# A minibinder against a YbgC/YbaW family acyl-CoA thioester hydrolase

The target is a YbgC/YbaW family acyl-CoA thioester hydrolase from Bacteroidales.

Target sequence: MESIDTPIFHHSQPLQIRFNDVDLLGHVNNSIYFAFYDLGKSRYFEAVKAQNIDWKKADVVIANVNADFVAPIYPGESVAVQTCTTEIGHRSFKLLQQIVNTETGQVKGICRTVMVGFDVQSGVAAAISDEWKEALCRFEGRDLRKK

Starting binder sequence: SRAYTFYDLNRFVMLLTNSDDARAERIAQMYYGEFGEKILKAAASILDSVGDERLYDIVKKVLKENQ

A model of the two together, with the target as the first chain:
Amino acid sequence: MESIDTPIFHHSQPLQIRFNDVDLLGHVNNSIYFAFYDLGKSRYFEAVKAQNIDWKKADVVIANVNADFVAPIYPGESVAVQTCTTEIGHRSFKLLQQIVNTETGQVKGICRTVMVGFDVQSGVAAAISDEWKEALCRFEGRDLRKK
Amino acid sequence: SRAYTFYDLNRFVMLLTNSDDARAERIAQMYYGEFGEKILKAAASILDSVGDERLYDIVKKVLKENQ
């Protein structure tokens, strides 16, 4: 049994399902999953850096997102988004997120993100700062940097 | 056009990476109309950084069409 790299999540953000999040089919609209992942990313990065982040001056940005819609989210479910970093490169790092029912453990969605360094002043991609690399490794409790 | 935020740029790239060519071009046109060329140039830099030639070319096409 190979599995796996079962991810270990040190960060979980409870989600609020709002009436307008639910479509006419009786479950959360797929576009709302991305809003949940965005909230998860925002709160995860603030926890990693141990501070509020001024997003006008953010120095990491999304470069690629791949999302799987695993199961519907229904009104009344208790759900959270969990976020971790899985590897760190020179100019990028990878996030893994999932949305889960917090009572059953059922996975509702999986999101894989490539983040890149970004220089706000010039408006172009840049190397990941050593500060970010160190903070991510510290938060995850292991060295995620590629050799 | 108005200044884009971290959320605007991240949402833009997120939508691009989940779209076929026709939809990606429409999304880039929408974002150009809302935010002007700066968000497209930022996205192009990001896509180039990770080697996404398909989306890079689409974003550059929209930039060129609006020059």

Every structure and outcome described here comes from prediction, and none from measurement.

## Helix 1 and the target's nonpolar side chains

For the mutation M14->W, in helix 1 of the binder, the predicted change in binding is essentially none. The methionine has no steady partner, whereas the tryptophan lies against target F34 and V65. These added contacts bring no clear advantage, and the starting design remains the current lead.

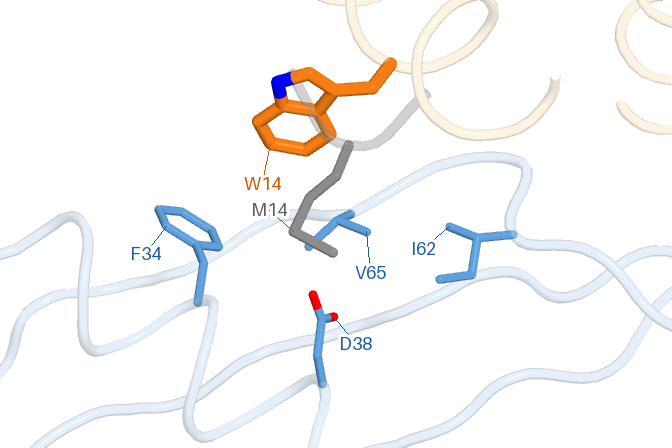
Binder mutation M14->W, with the old side chain in gray, the new one in orange, and target F34, D38, I62 and V65 in blue. These views use one predicted model apiece and draw its polar contacts as dashes; some don't hold up in repeat predictions, and the text doesn't count them.

Introduce F6->L, earlier in the same helix, and the result is a large improvement in predicted binding. The phenylalanine rests on target W55, A58 and V61. The leucine keeps A58 but trades the others for F118 and V120, which suggests that a smaller, branched side chain settles better into this nonpolar patch than a flat ring does. This variant becomes the current lead.

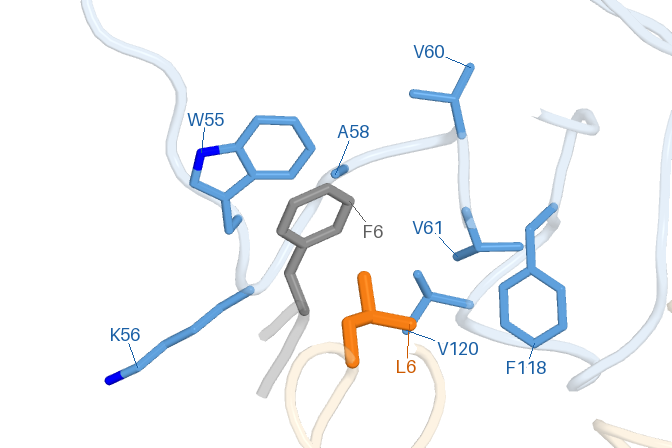
Binder mutation F6->L among target W55, A58, V61, F118 and V120.

## Around target A63

The L47->K change, in binder helix 3, is predicted to hurt binding severely. The leucine only grazes target A63, yet with lysine the binder cannot be placed on the target with confidence. A charge may be poorly tolerated in nonpolar surroundings, or it may disturb the packing of the binder's own helices.

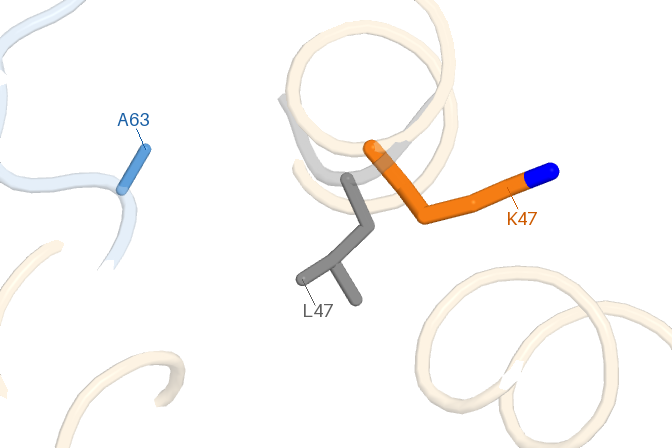
Binder mutation L47->K near target A63.

In this binder, V13->R sharply reduces predicted binding. The valine, in helix 1, sits against target A63, and the arginine variant has no reliably modelled bound arrangement. An alanine side chain offers nothing to balance a charge, and the space beside it is probably too tight for arginine.

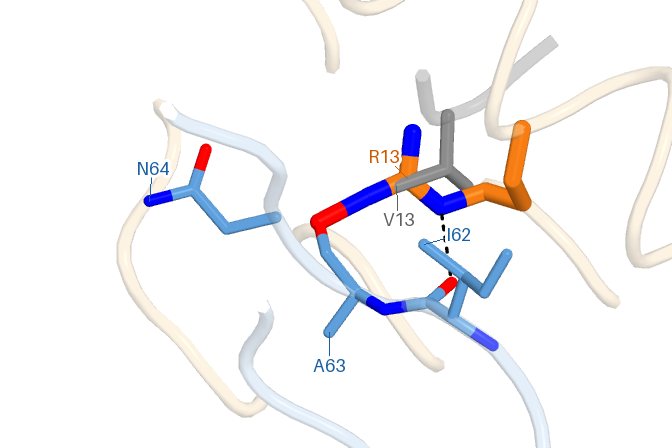
Binder mutation V13->R beside target I62, A63 and N64.

Modelled engagement of the target strengthens with L47->F. Like the leucine, the phenylalanine makes only glancing contact with target A63, but binder V13 now also reaches target I62. The benefit may therefore be indirect, with a larger, still nonpolar side chain adjusting how the helices sit. The current lead now carries L6 and F47.

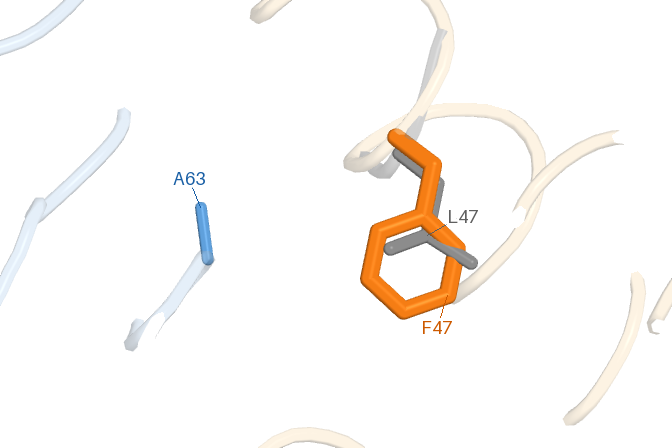
Binder mutation L47->F near target A63.

## Along the target strand from V61 to V65

For L9->P, in binder helix 1, the predicted change in binding is a large decrease. The leucine leans on target F118, and with proline no dependable complex emerges. Proline lacks the backbone NH that a helical hydrogen bond needs, so it probably distorts the helix as well as removing the leucine's surface.

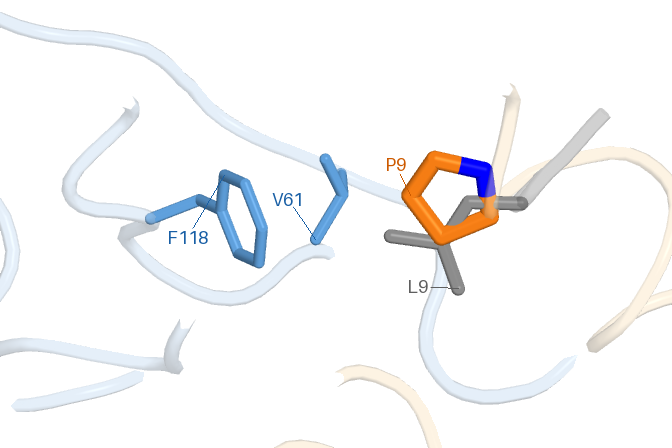
Binder mutation L9->P with target V61 and F118.

Introduce L9->Y instead, and what follows is a steep decline in computed binding. The tyrosine leaves target F118 to lie on V61 and hydrogen bond to the backbone of I62. Binder I46 gains contact with target A125, but binder L6 loses target V120, and binder S49 loses its hydrogen bond to target R91. The bulky ring seems to shift the interface at a cost that its new hydrogen bond does not repay.

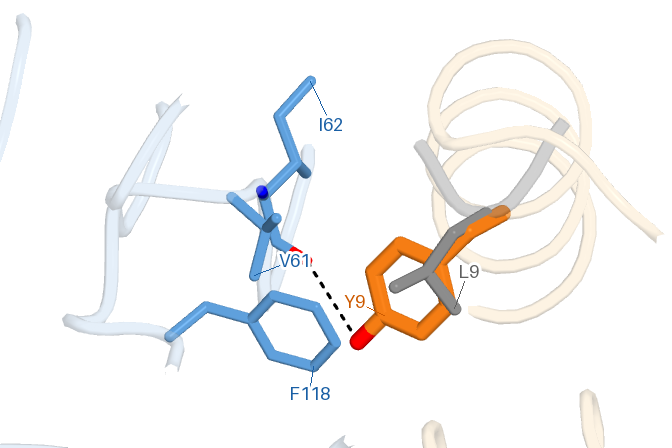
Binder mutation L9->Y with target V61, I62 and F118.

The T17->H change, farther along helix 1, is expected to hurt binding greatly. The threonine touches target N64 and hydrogen bonds to the backbone of V65. The histidine still touches N64, but its hydrogen bonds go to that residue and to the backbone of target A63, while binder V13 parts from target I62. The short threonine probably meets the strand at a spacing that the larger ring cannot preserve.

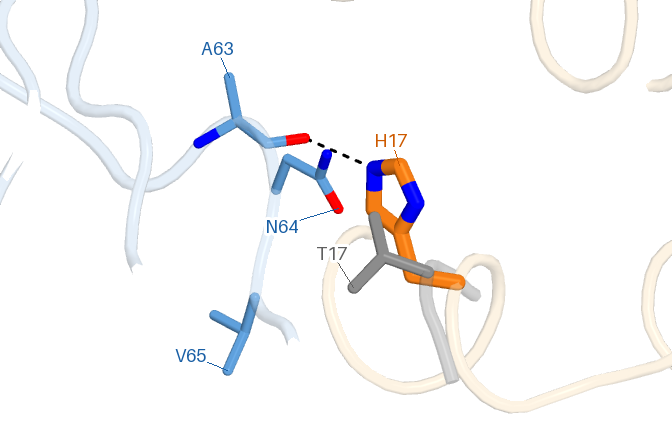
Binder mutation T17->H alongside target A63, N64 and V65.

In this binder, the loop mutation D52->L reduces predicted binding. The aspartate hardly meets target N64, whereas the leucine presses against it. Covering a polar amide with hydrocarbon may offer little reward, and the loop itself may prefer a polar residue. The current lead keeps D52.

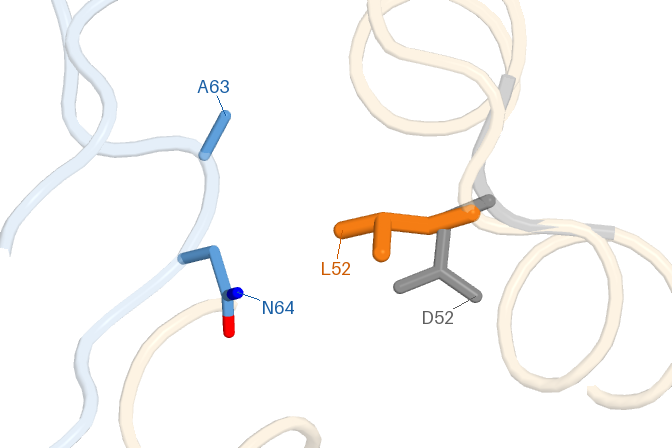
Binder mutation D52->L near target A63 and N64.

## Helix 3 and the target's strands

Predicted engagement of the target wanes drastically with I46->R. The isoleucine, in binder helix 3, nestles among target V61, A63, V116 and F118, and the arginine variant finds no convincing placement. The likely reason is that a charged group must shed water to enter this nonpolar cluster and finds no partner inside.

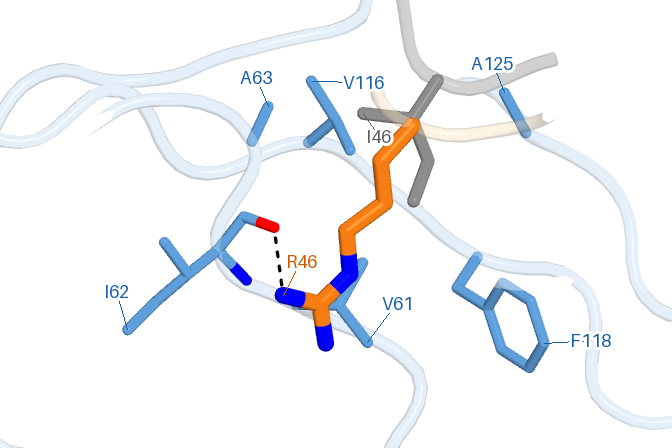
Binder mutation I46->R among target V61, A63, V116 and F118.

For the neighboring S45->M, the computed change in binding is a large decrease. The serine lies against target V124 and hydrogen bonds to the backbone of A125. With methionine, the binder's position becomes uncertain. The longer side chain has no hydroxyl to offer and may not fit where the two proteins approach closely.

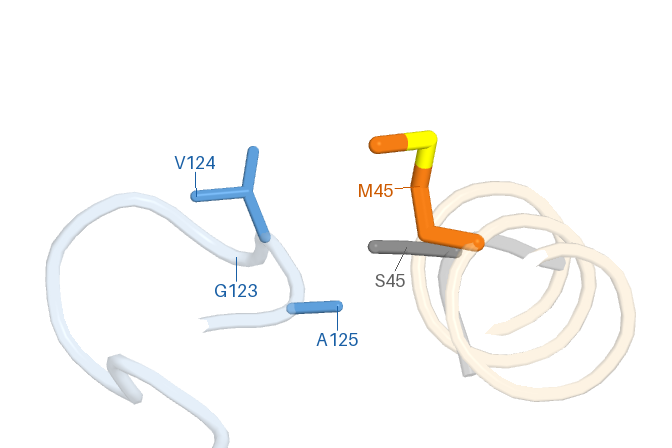
Binder mutation S45->M beside target G123, V124 and A125.

Introduce S45->I, and the prediction is a steep decline in binding. The isoleucine meets target F118 in place of V124 and A125. Binder Y4 picks up target V120, binder L6 moves from target F118 to V61, and the hydrogen bond between binder S49 and target R91 disappears. Taken with the methionine variant, this suggests that nonpolar bulk cannot replace the serine's small size and hydrogen bond.

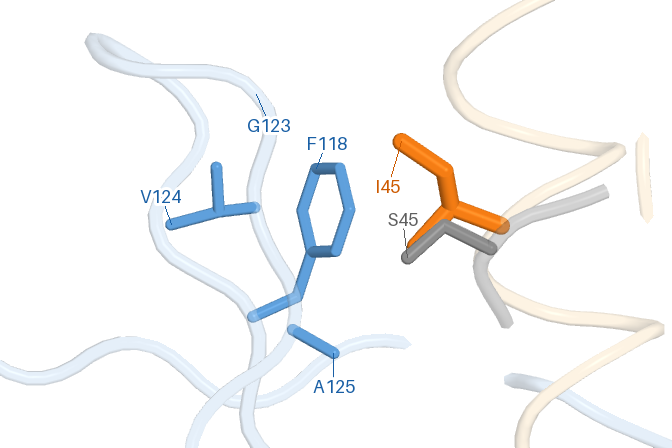
Binder mutation S45->I with target F118, G123, V124 and A125.

The V50->L change, also in helix 3, badly hurts modelled binding. Both side chains contact target A63 and V116, but with leucine, binder N10 and V13 no longer rest against target I62. The extra length may act as a wedge that eases helix 1 off the strand, so even a conservative mutation can be felt on another helix.

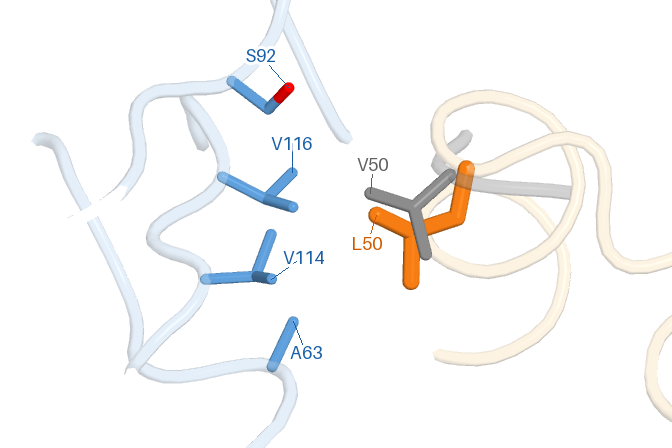
Binder mutation V50->L near target A63, V114 and V116.

## Around target F34, N64 and V65

In this binder, N18->L boosts predicted binding. The asparagine, in helix 1, hydrogen bonds to the backbone of target V65. The leucine gives up that bond and fits against target F34 and V65. Burying these nonpolar side chains appears to be worth more than a hydrogen bond that water could also supply. L18 joins L6 and F47 in the current lead.

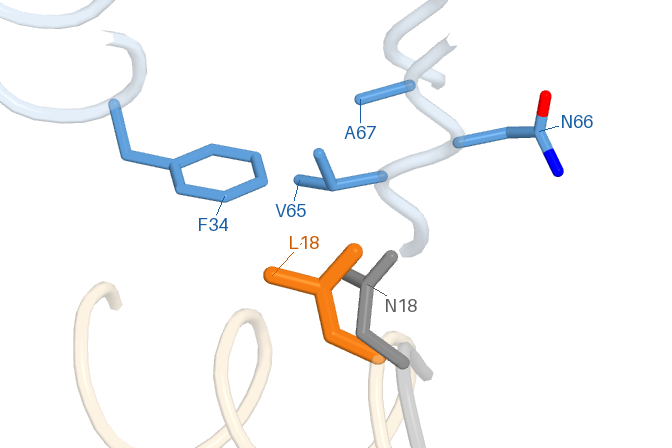
Binder mutation N18->L with target F34, V65, N66 and A67.

Computed engagement of the target falls steeply with M14->N. In the current lead, the methionine lies against target V65. The asparagine instead hydrogen bonds to target D38, and binder Y7 loses touch with target W55. Since tryptophan is tolerated here in the starting design, the position seems to want a sizable, largely nonpolar side chain more than any exact shape.

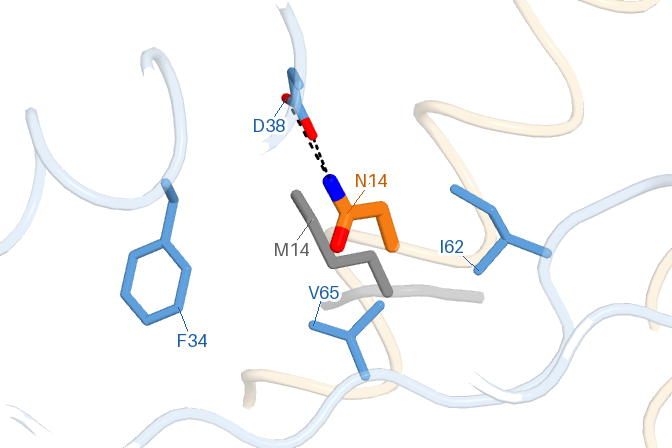
Binder mutation M14->N with target F34, D38, I62 and V65.

For D52->N, in the binder loop, the predicted change in binding is negligible. The asparagine skims target N64 much as the aspartate does, and the contact between binder Y7 and target W55 is lost without evident cost. Set beside the leucine variant, this suggests that a small polar residue suits the position, with or without a charge. The current lead stays as it is.

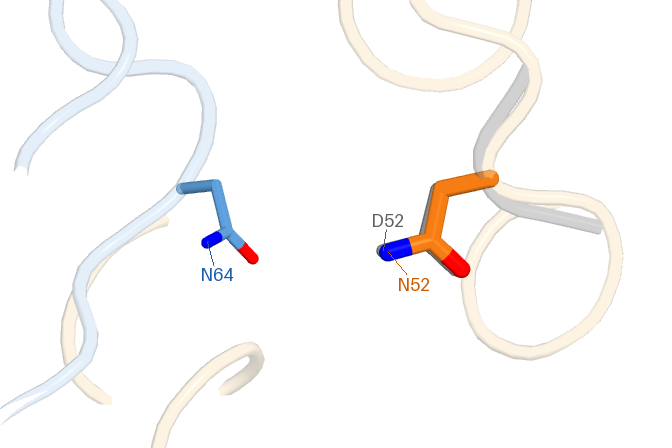
Binder mutation D52->N near target N64.

## The interface as a whole

The best design overall combines F6->L, L47->F and N18->L. It is predicted to bind far better than the starting design, and its interface is modelled with confidence.

Final binder sequence: SRAYTLYDLNRFVMLLTLSDDARAERIAQMYYGEFGEKILKAAASIFDSVGDERLYDIVKKVLKENQ

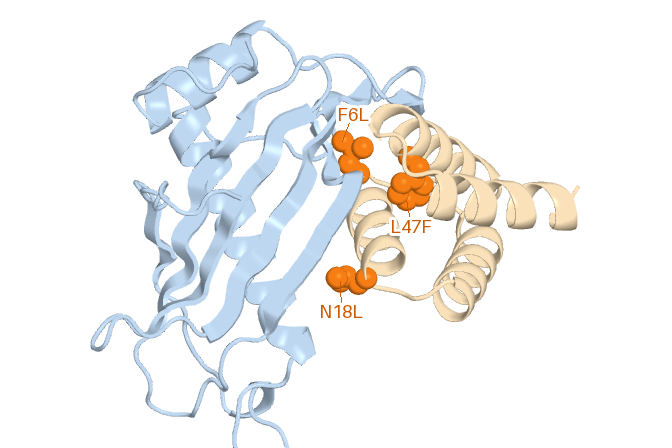
The whole final complex, with the target in pale blue, the binder in pale orange, and the side chains from F6->L, N18->L and L47->F as orange spheres.

The predictions favor a binder that covers the target's nonpolar strand surface with closely sized side chains from helices 1 and 3. Binder I46 sits among target V61, A63, V116 and F118. Binder L9 and A42 also meet target F118, while binder V13 and V50 flank target A63. Leucine is favored at binder position 6, against target A58, F118 and V120, and at position 18, against target F34 and V65. Position 14 suits a large nonpolar residue, and position 47 does best with phenylalanine among the residues tried, despite little direct contact.

The favored polar contacts mostly join short binder side chains to the target's backbone: N10 to target I62, T17 to target V65 and S45 to target A125. Binder S49 adds a hydrogen bond to target R91, and loop position 52 accepts aspartate or asparagine.

The predictions argue against long, positively charged side chains at binder positions 13, 46 and 47, proline at 9, a short polar residue at 14 and leucine at 52. They also disfavor added bulk at positions 9, 17, 45 and 50, where a larger side chain can touch the target and still displace contacts elsewhere.